# Designing a minibinder for a Bacteroidota four helix bundle protein

The target is a four helix bundle protein from Bacteroidota, or possibly one domain of it.

Target sequence: MAKENIVRDKSFKFSVRVVKLYQYLQAQKKEFVLSKQLLRSGTSVGAMVREAEHAETKVDFKHKMGIAQKEINETIYWLELLKETDYLTHEQFESICLDATEIIKLYYLYHKNHQNKHQSKQWLITVNGQ

Starting binder: MSEEEFKKFKEKAIELMKKFMKNLGMSEEEIEDILKMIEEANDDYELIILVNGIIHQIEKKYGIENEEADRIIEFAVKRFEEIEKEQ

Here is the predicted structure of the unmutated complex.
């Protein structure tokens, strides 16, 4: 069995959690503006990791993973704003941001791992996007 | 029952995404690559994530405001609500 995509699985679960948070913000808090931004950036995290798996070239793969990293950072920004405007409690914010931080960390480790060995398996490559 | 609903959801999502991308003048190759990923989605959550996330990236790339994109995103989120109620 191939080494499964921990980054893929975590990114997907994070995106699902973002969709659930979006629904909560709309239904329970009647927040309709920031939550749309959160939804878009948060689902792009999962989608871009998935799209990178279909990349035909290393350049395309690096680009898609770089986009995923940017979307994680943007998602954290919207979460901070939602907390600062009292739509999320500190506890809710911390819980979701821990998930995002874990993905950033895993993405960094995958980049380091790729430096040394070349595998025949499907690779997730970290992109040096700022 | 639930498999039938997913199949209908996927077929509609593909239709909407294809129309959206064609209206933007995206190349046939780009459109086919994206639709292939969508076709490979295995459940509602995966499809919802892909549709919303890909639309976001397309909007960023082309720098557009687009009511069609908003409609597709709302279509996908509505499916999420339906799934959550079935639990």
């Amino acid at each position: 069995m191939a080494k499964e995509n921990i980054v893929r699985d975590k990114s997907f679960k994070f995106s699902v959690r973002v969709v659930k948070l979006y629904q909560y913000l709309q239904a329970q808090k009647k927040e309709f503006v920031l939550s749309k931004q959160l939804l878009r950036s948060g689902t792009s995290v999962g989608a871009m990791v998935r799209e990178a798996e279909h990349a035909e070239t290393k350049v395309d793969f690096k680009h898609k993973m770089g986009i995923a990293q940017k979307e994680i950072n943007e998602t954290i920004y919207w979460l901070e704003l939602l907390k600062e405007t009292d739509y999320l409690t500190h506890e809710q914010f911390e819980s979701i941001c821990l998930d995002a931080t874990e993905i950033i960390k895993l993405y960094y480790l995958y980049h380091k791992n790729h430096q040394n060995k070349h595998q025949s398996k499907q690779w997730l490559i970290t992109v040096n996007g700022q | 029952m639930s498999e039938e609903e997913f199949k209908k959801f996927k077929e509609k999502a593909i239709e909407l995404m294809k129309k959206f991308m064609k209206n933007l003048g995206m190349s046939e190759e780009e459109i086919e690559d994206i639709l292939k990923m969508i076709e490979e989605a295995n459940d509602d959550y995966e499809l919802i994530i892909l549709v919303n996330g890909i639309i976001h990236q397309i909007e960023k790339k082309y720098g557009i405001e687009n009511e069609e994109a908003d409609r597709i995103i709302e279509f996908a989120v509505k499916r999420f609500e339906e799934i959550e109620k079935e639990q």

Every structure and change in binding described here is a computer prediction, not a laboratory measurement.

## 1. E81M

Q: The starting binder has no reliable modelled position on the target, so its E81, in helix 4, has no known partners. What does E81M do?

A: Predicted affinity stays about the same. Exchanging a negative charge for a flexible, greasy side chain leaves the docking uncertain, and the starting design remains the running best.

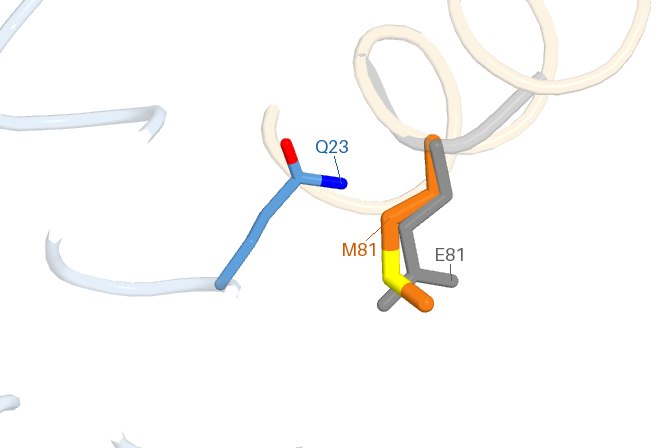
E81M near target Q23, with the old side chain in gray, the new one in orange and target residues in blue. Throughout, dashed lines are the polar contacts of just the one model drawn; the text goes by what most predictions agree on, which may be fewer bonds.

## 2. I49H/G53E

Q: Binder I49 and G53 sit a turn apart in helix 3, with no established contacts. How does I49H/G53E fare?

A: It ranks worse than the start and is dropped. The pair adds polarity at one site and bulk and charge at the other, but without a trustworthy complex, neither can be blamed.

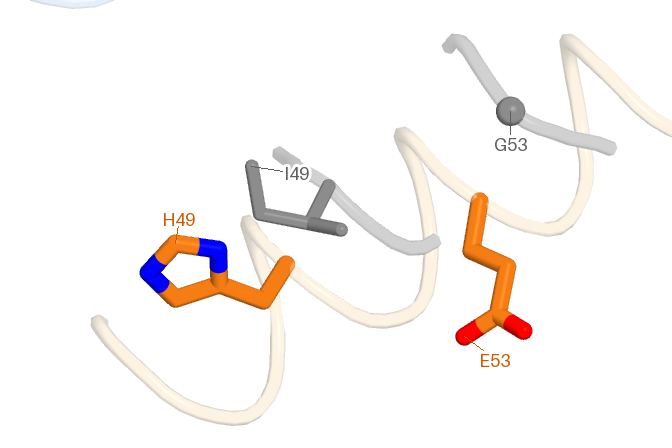
I49H/G53E, with the old binder laid onto the new pose and no target residue close enough to draw.

## 3. Q57V

Q: Binder Q57, also in helix 3, has no assignable partners in the starting design. What happens with Q57V?

A: Predicted affinity falls, and the placement is still unresolved. Valine cannot hydrogen bond through its side chain and suits helices less well than glutamine; either could matter. The start stays.

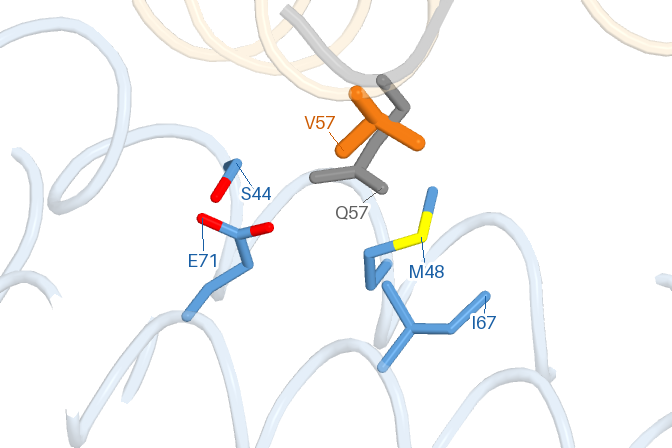
Q57V with target S44, M48, I67 and E71.

## 4. E40A/H56Q

Q: The contacts of binder E40 in helix 2 and H56 in helix 3 are likewise unknown. What comes of E40A/H56Q?

A: This candidate is a poorer predicted binder and is set aside. It gives up a charge and a ring together, with no dependable structure to show which matters.

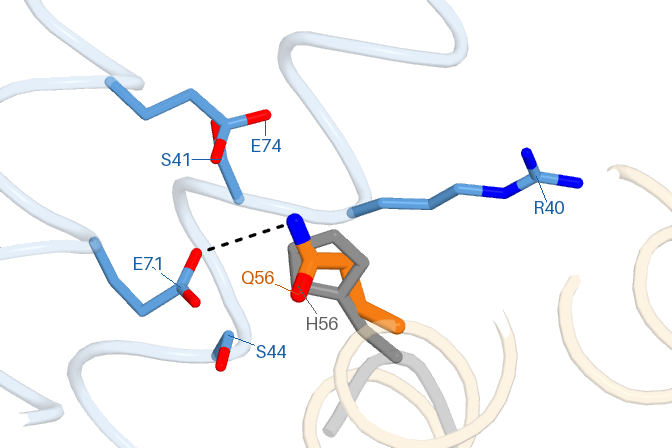
H56Q with target R40, S41, S44, E71 and E74.

## 5. E46L/K60Q

Q: Binder E46 and K60 lie toward opposite ends of helix 3, their partners undetermined. What is the effect of E46L/K60Q?

A: The pair is predicted to diminish binding. Both replacements remove a charge, but the docking remains too uncertain to explain the result. The start is still the running best.

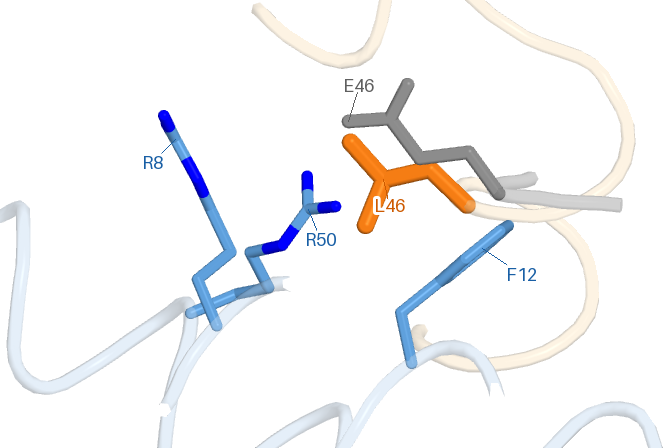
E46L with target R8, F12 and R50.

## 6. M37F/I49V

Q: Neither binder M37 in helix 2 nor I49 in helix 3 has defined contacts. How does M37F/I49V compare with the start?

A: It ranks better and becomes the running best, now with a well-defined position on the target. Binder F37 rests against target R50, E51 and H54, while binder V49 nestles among target F12, S15, T43 and G46.

A flat ring can cover the carbon portions of long charged side chains, and a compact valine may let helix 3 approach the target's glycine closely. Both are plausible contributions, but the replacements arrive together and neither gets sole credit.

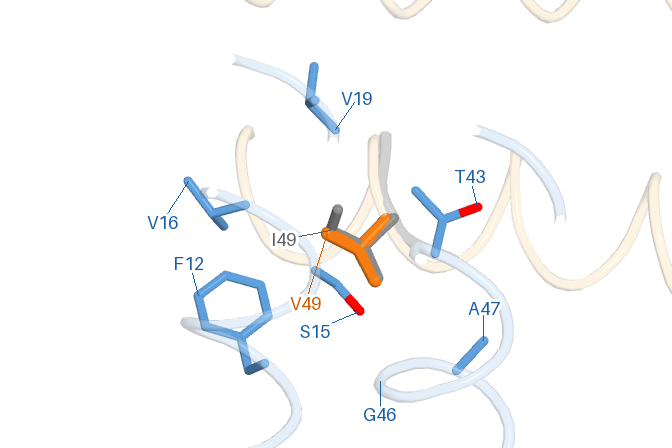
I49V with target F12, S15, V16, V19, T43, G46 and A47.

## 7. F37W

Q: Binder F37 lies against target R50, E51 and H54. What does the larger ring of F37W do?

A: Predicted affinity falls. Tryptophan still touches target E51 and H54 but loses R50, suggesting that its shape fits this patch less well. F37 stays.

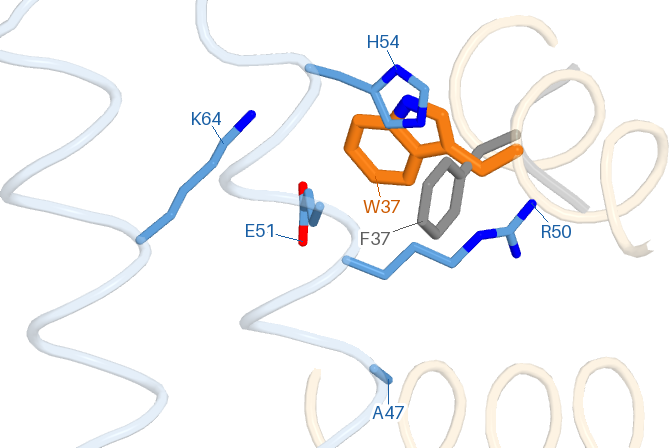
F37W with target A47, R50, E51, H54 and K64.

## 8. N52E/H56N

Q: In binder helix 3, N52 touches target T43, while H56 leans on target R40 and hydrogen bonds to target E71. How does N52E/H56N fare?

A: It ranks far worse and is discarded, with no reliable docking left. Asparagine may be too short to do histidine's job, or glutamate may be unwelcome beside target T43. The pair cannot separate these explanations.

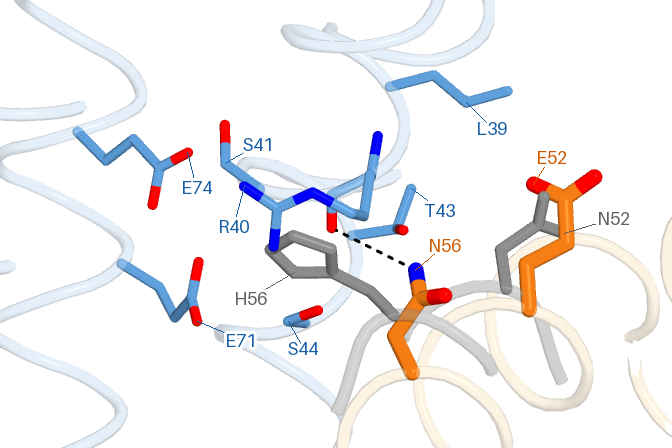
N52E/H56N with target L39, R40, S41, T43, S44, E71 and E74.

## 9. N52Q/G53L

Q: Next to binder N52 and its contact with target T43, the backbone of binder G53 hydrogen bonds to target T43 and S44. What follows from N52Q/G53L?

A: Predicted affinity falls sharply and the placement becomes uncertain. Glycine lets helices approach very closely, so leucine could wedge them apart, although Q52 may also contribute. Neither replacement is kept.

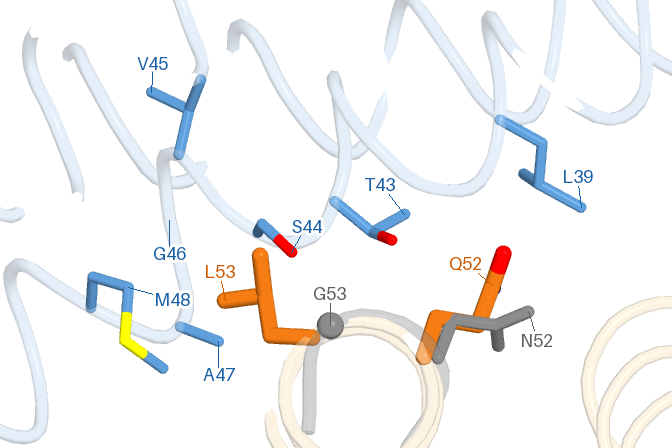
N52Q/G53L laid onto the earlier design's pose, with target L39, T43, S44, V45, G46, A47 and M48.

## 10. H56W

Q: Binder H56 spans target R40 and E71. What happens with H56W alone?

A: By the model, this candidate is far less likely to bind, and it has no settled position. Tryptophan retains a ring and a hydrogen bond donor, but probably needs more room than the site offers. H56 stays.

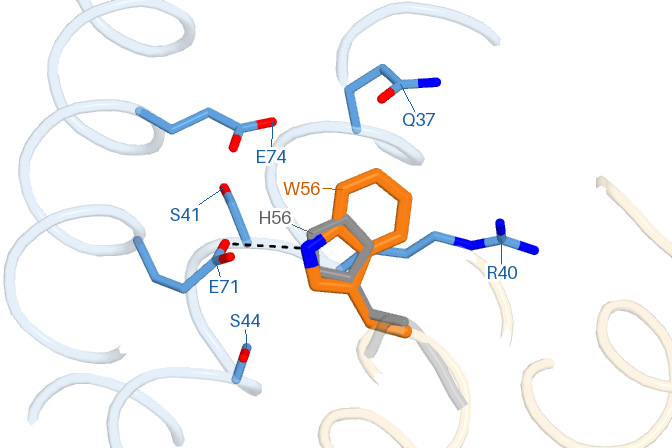
H56W with target Q37, R40, S41, S44, E71 and E74.

## 11. D70P

Q: Binder D70, in helix 4, forms a salt bridge with target R40. What is the effect of D70P?

A: It is predicted to diminish binding greatly, leaving no credible complex. Proline removes the negative charge and can also distort a helix, so the damage may extend beyond the salt bridge. The replacement is dropped.

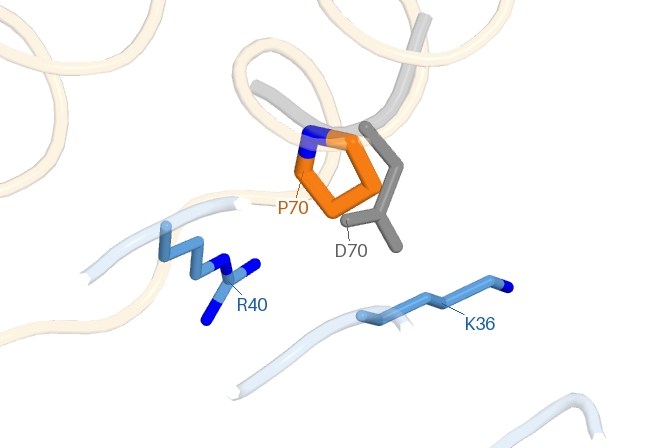
D70P with target K36 and R40.

## 12. E84A

Q: Binder E84, late in helix 4, only grazes target K20. How does E84A do?

A: It ranks worse, and the docking becomes unreliable. Attraction between the glutamate and lysine might help, but so faint a contact does not really explain the result. E84 is retained.

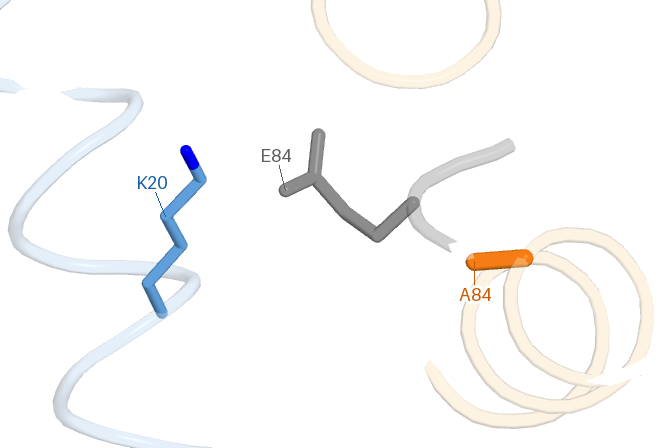
E84A with target K20.

## 13. E59Q

Q: Binder E59, in helix 3, also makes a salt bridge with target R40. What does E59Q change?

A: The candidate is a much poorer predicted binder, with no firm placement. Glutamine has nearly the same shape as glutamate but is neutral, which points to the charge as the important feature. E59 stays.

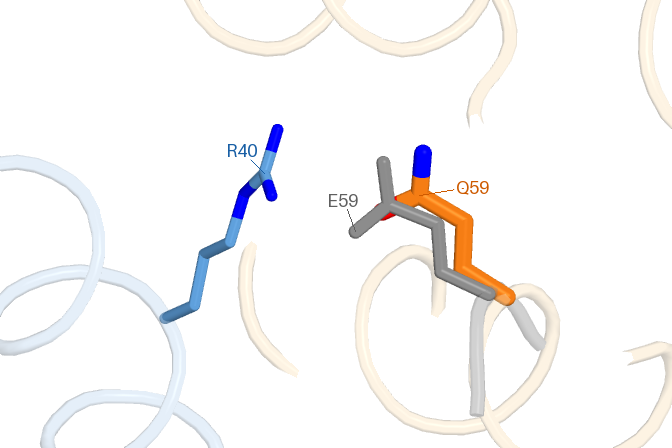
E59Q with target R40.

## 14. Q57K

Q: In the running best, binder Q57 hydrogen bonds to target S44 and E71 and touches target M48. What comes of Q57K?

A: Predicted affinity falls steeply, the docking turns uncertain, and the candidate is dropped. Lysine might seem a natural partner for target E71, but it can only donate hydrogen bonds. Glutamine's amide both donates and accepts, an ability that the earlier valine also lacks.

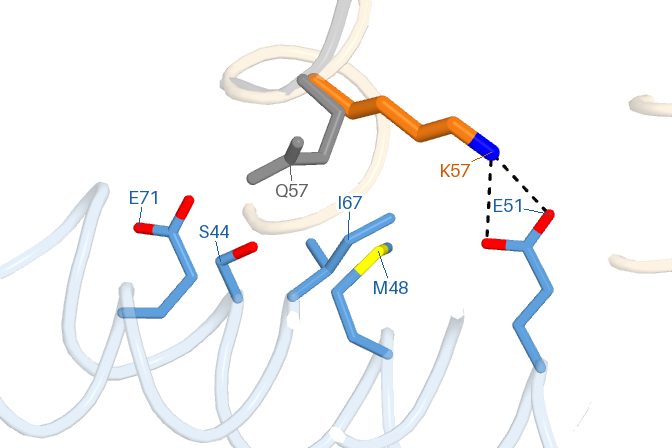
Q57K with target S44, M48, E51, I67 and E71.

## 15. H56Y

Q: Binder H56 still rests on target R40 and bonds to target E71. How does H56Y compare?

A: It ranks far worse, without a dependable complex, so H56 remains. Every candidate replacing this histidine has lost ground, although those with glutamine and asparagine carry other replacements too. The site probably needs a compact ring with a precisely placed polar atom.

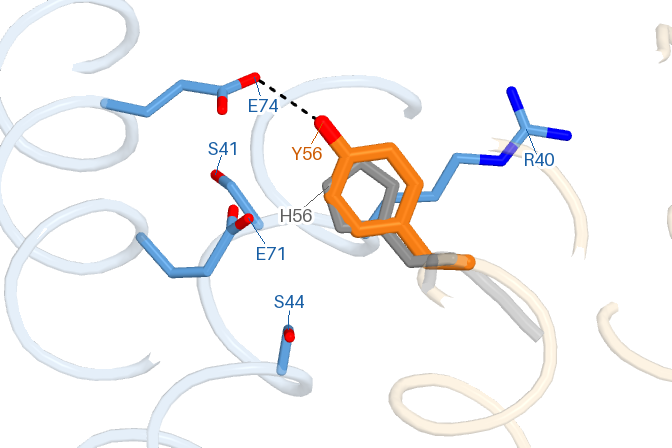
H56Y with target R40, S41, S44, E71 and E74.

## 16. E86S

Q: Binder E86, at the end of helix 4, makes no consistent contact with the target. What does E86S do?

A: It is predicted to boost binding and joins M37F/I49V in the running best. The serine has no lasting target partner either, so contacts do not explain the gain.

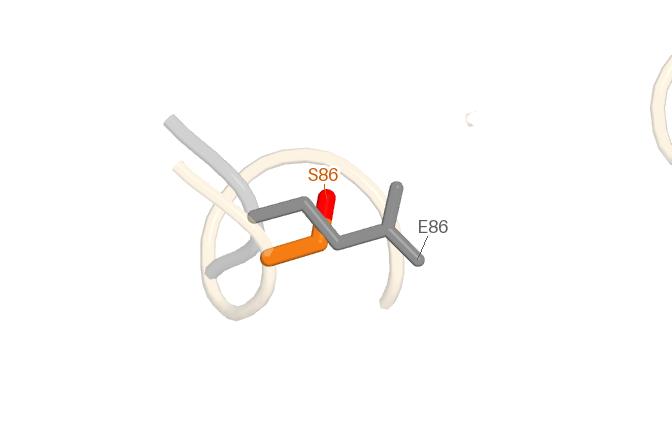
E86S, with no target residue close enough to draw.

## 17. N52I

Q: Binder N52 touches target T43 but makes no hydrogen bond to it. What happens with N52I?

A: Predicted affinity rises sharply, and the replacement is carried forward. Isoleucine keeps the contact with target T43 and also reaches target L39, although binder V77 loses touch with target Q23 in this model.

The leucine and the threonine's methyl group offer a greasy surface, which probably suits a hydrophobic partner better than an amide. That reading also fits the earlier losses with polar glutamate and glutamine here, though neither is tested alone.

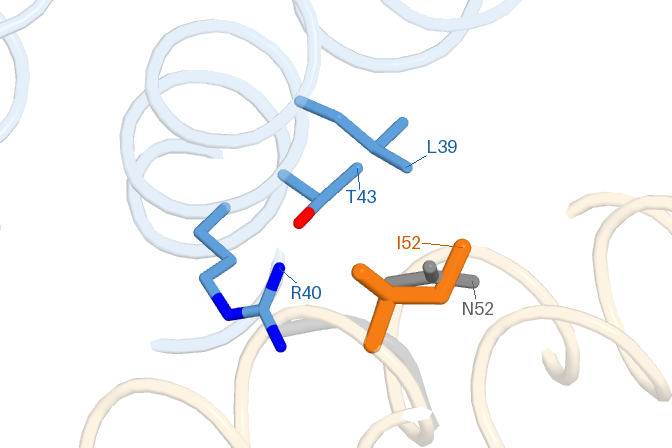
N52I with target L39, R40 and T43.

## 18. L50E

Q: Binder L50, in helix 3, lies against target A47 and R50. What is the effect of L50E?

A: The candidate is a better predicted binder and becomes the running best. Binder E50 keeps the contact with target A47 and forms a salt bridge with target R50. That attraction apparently outweighs both the nearby negative charge of target E51 and the loss of a backbone hydrogen bond from binder E40 to target R50.

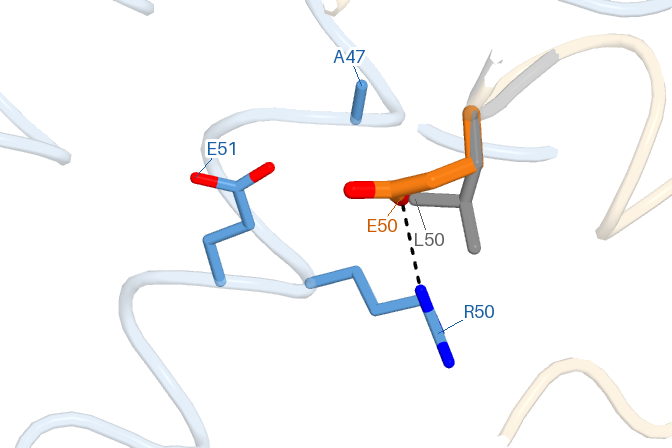
L50E with target A47, R50 and E51.

## The resulting design

The best design overall carries M37F/I49V/L50E/N52I/E86S. It ranks far better than the start, and its interface is predicted with confidence.

Final binder: MSEEEFKKFKEKAIELMKKFMKNLGMSEEEIEDILKFIEEANDDYELIVEVIGIIHQIEKKYGIENEEADRIIEFAVKRFEEIEKSQ

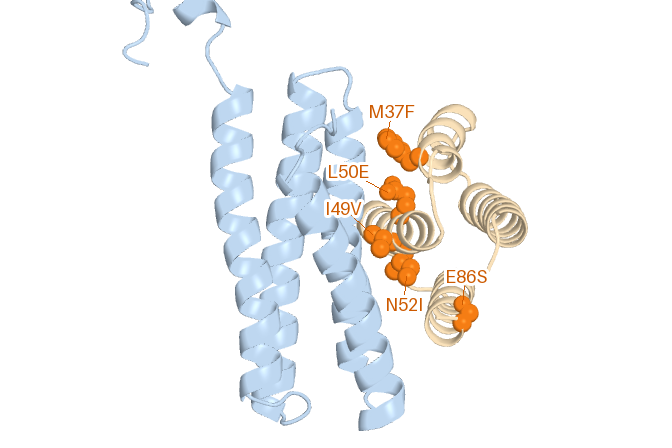
The final complex, with the target in pale blue, the binder in pale orange and side chains that differ from the start as orange spheres.

## What this target wants from a binder

The predictions favor a closely fitting binder helix 3 laid across the target's helices. Its center has compact, nonpolar residues: V49 by target F12 and G46, I52 against target L39 and T43, and G53 beside target T43 and S44. Just beyond, binder H56 and Q57 supply hydrogen bonds to target E71, with Q57 also reaching target S44.

Around that center, the model favors negative charges facing the target's arginines. Binder E59 and D70 pair with target R40, and binder E50 with target R50. Binder E46 also bridges to target R8 and R50, and binder K60 to target E71, though their individual worth is untested.

On the flanks, phenylalanine is preferred to tryptophan at binder position 37, beside target R50, E51 and H54. Binder Y45 covers target F12 and V16, while binder V77 and F80 together meet target V16, V19, K20, Y22 and Q23; these three binder residues are never varied.

The predictions argue against larger rings at binder position 56, lysine or valine at 57, neutralizing E59, proline at 70 and alanine at 84. Bulk at 53 and polar replacements at 52 also look unfavorable, although that evidence comes from paired replacements.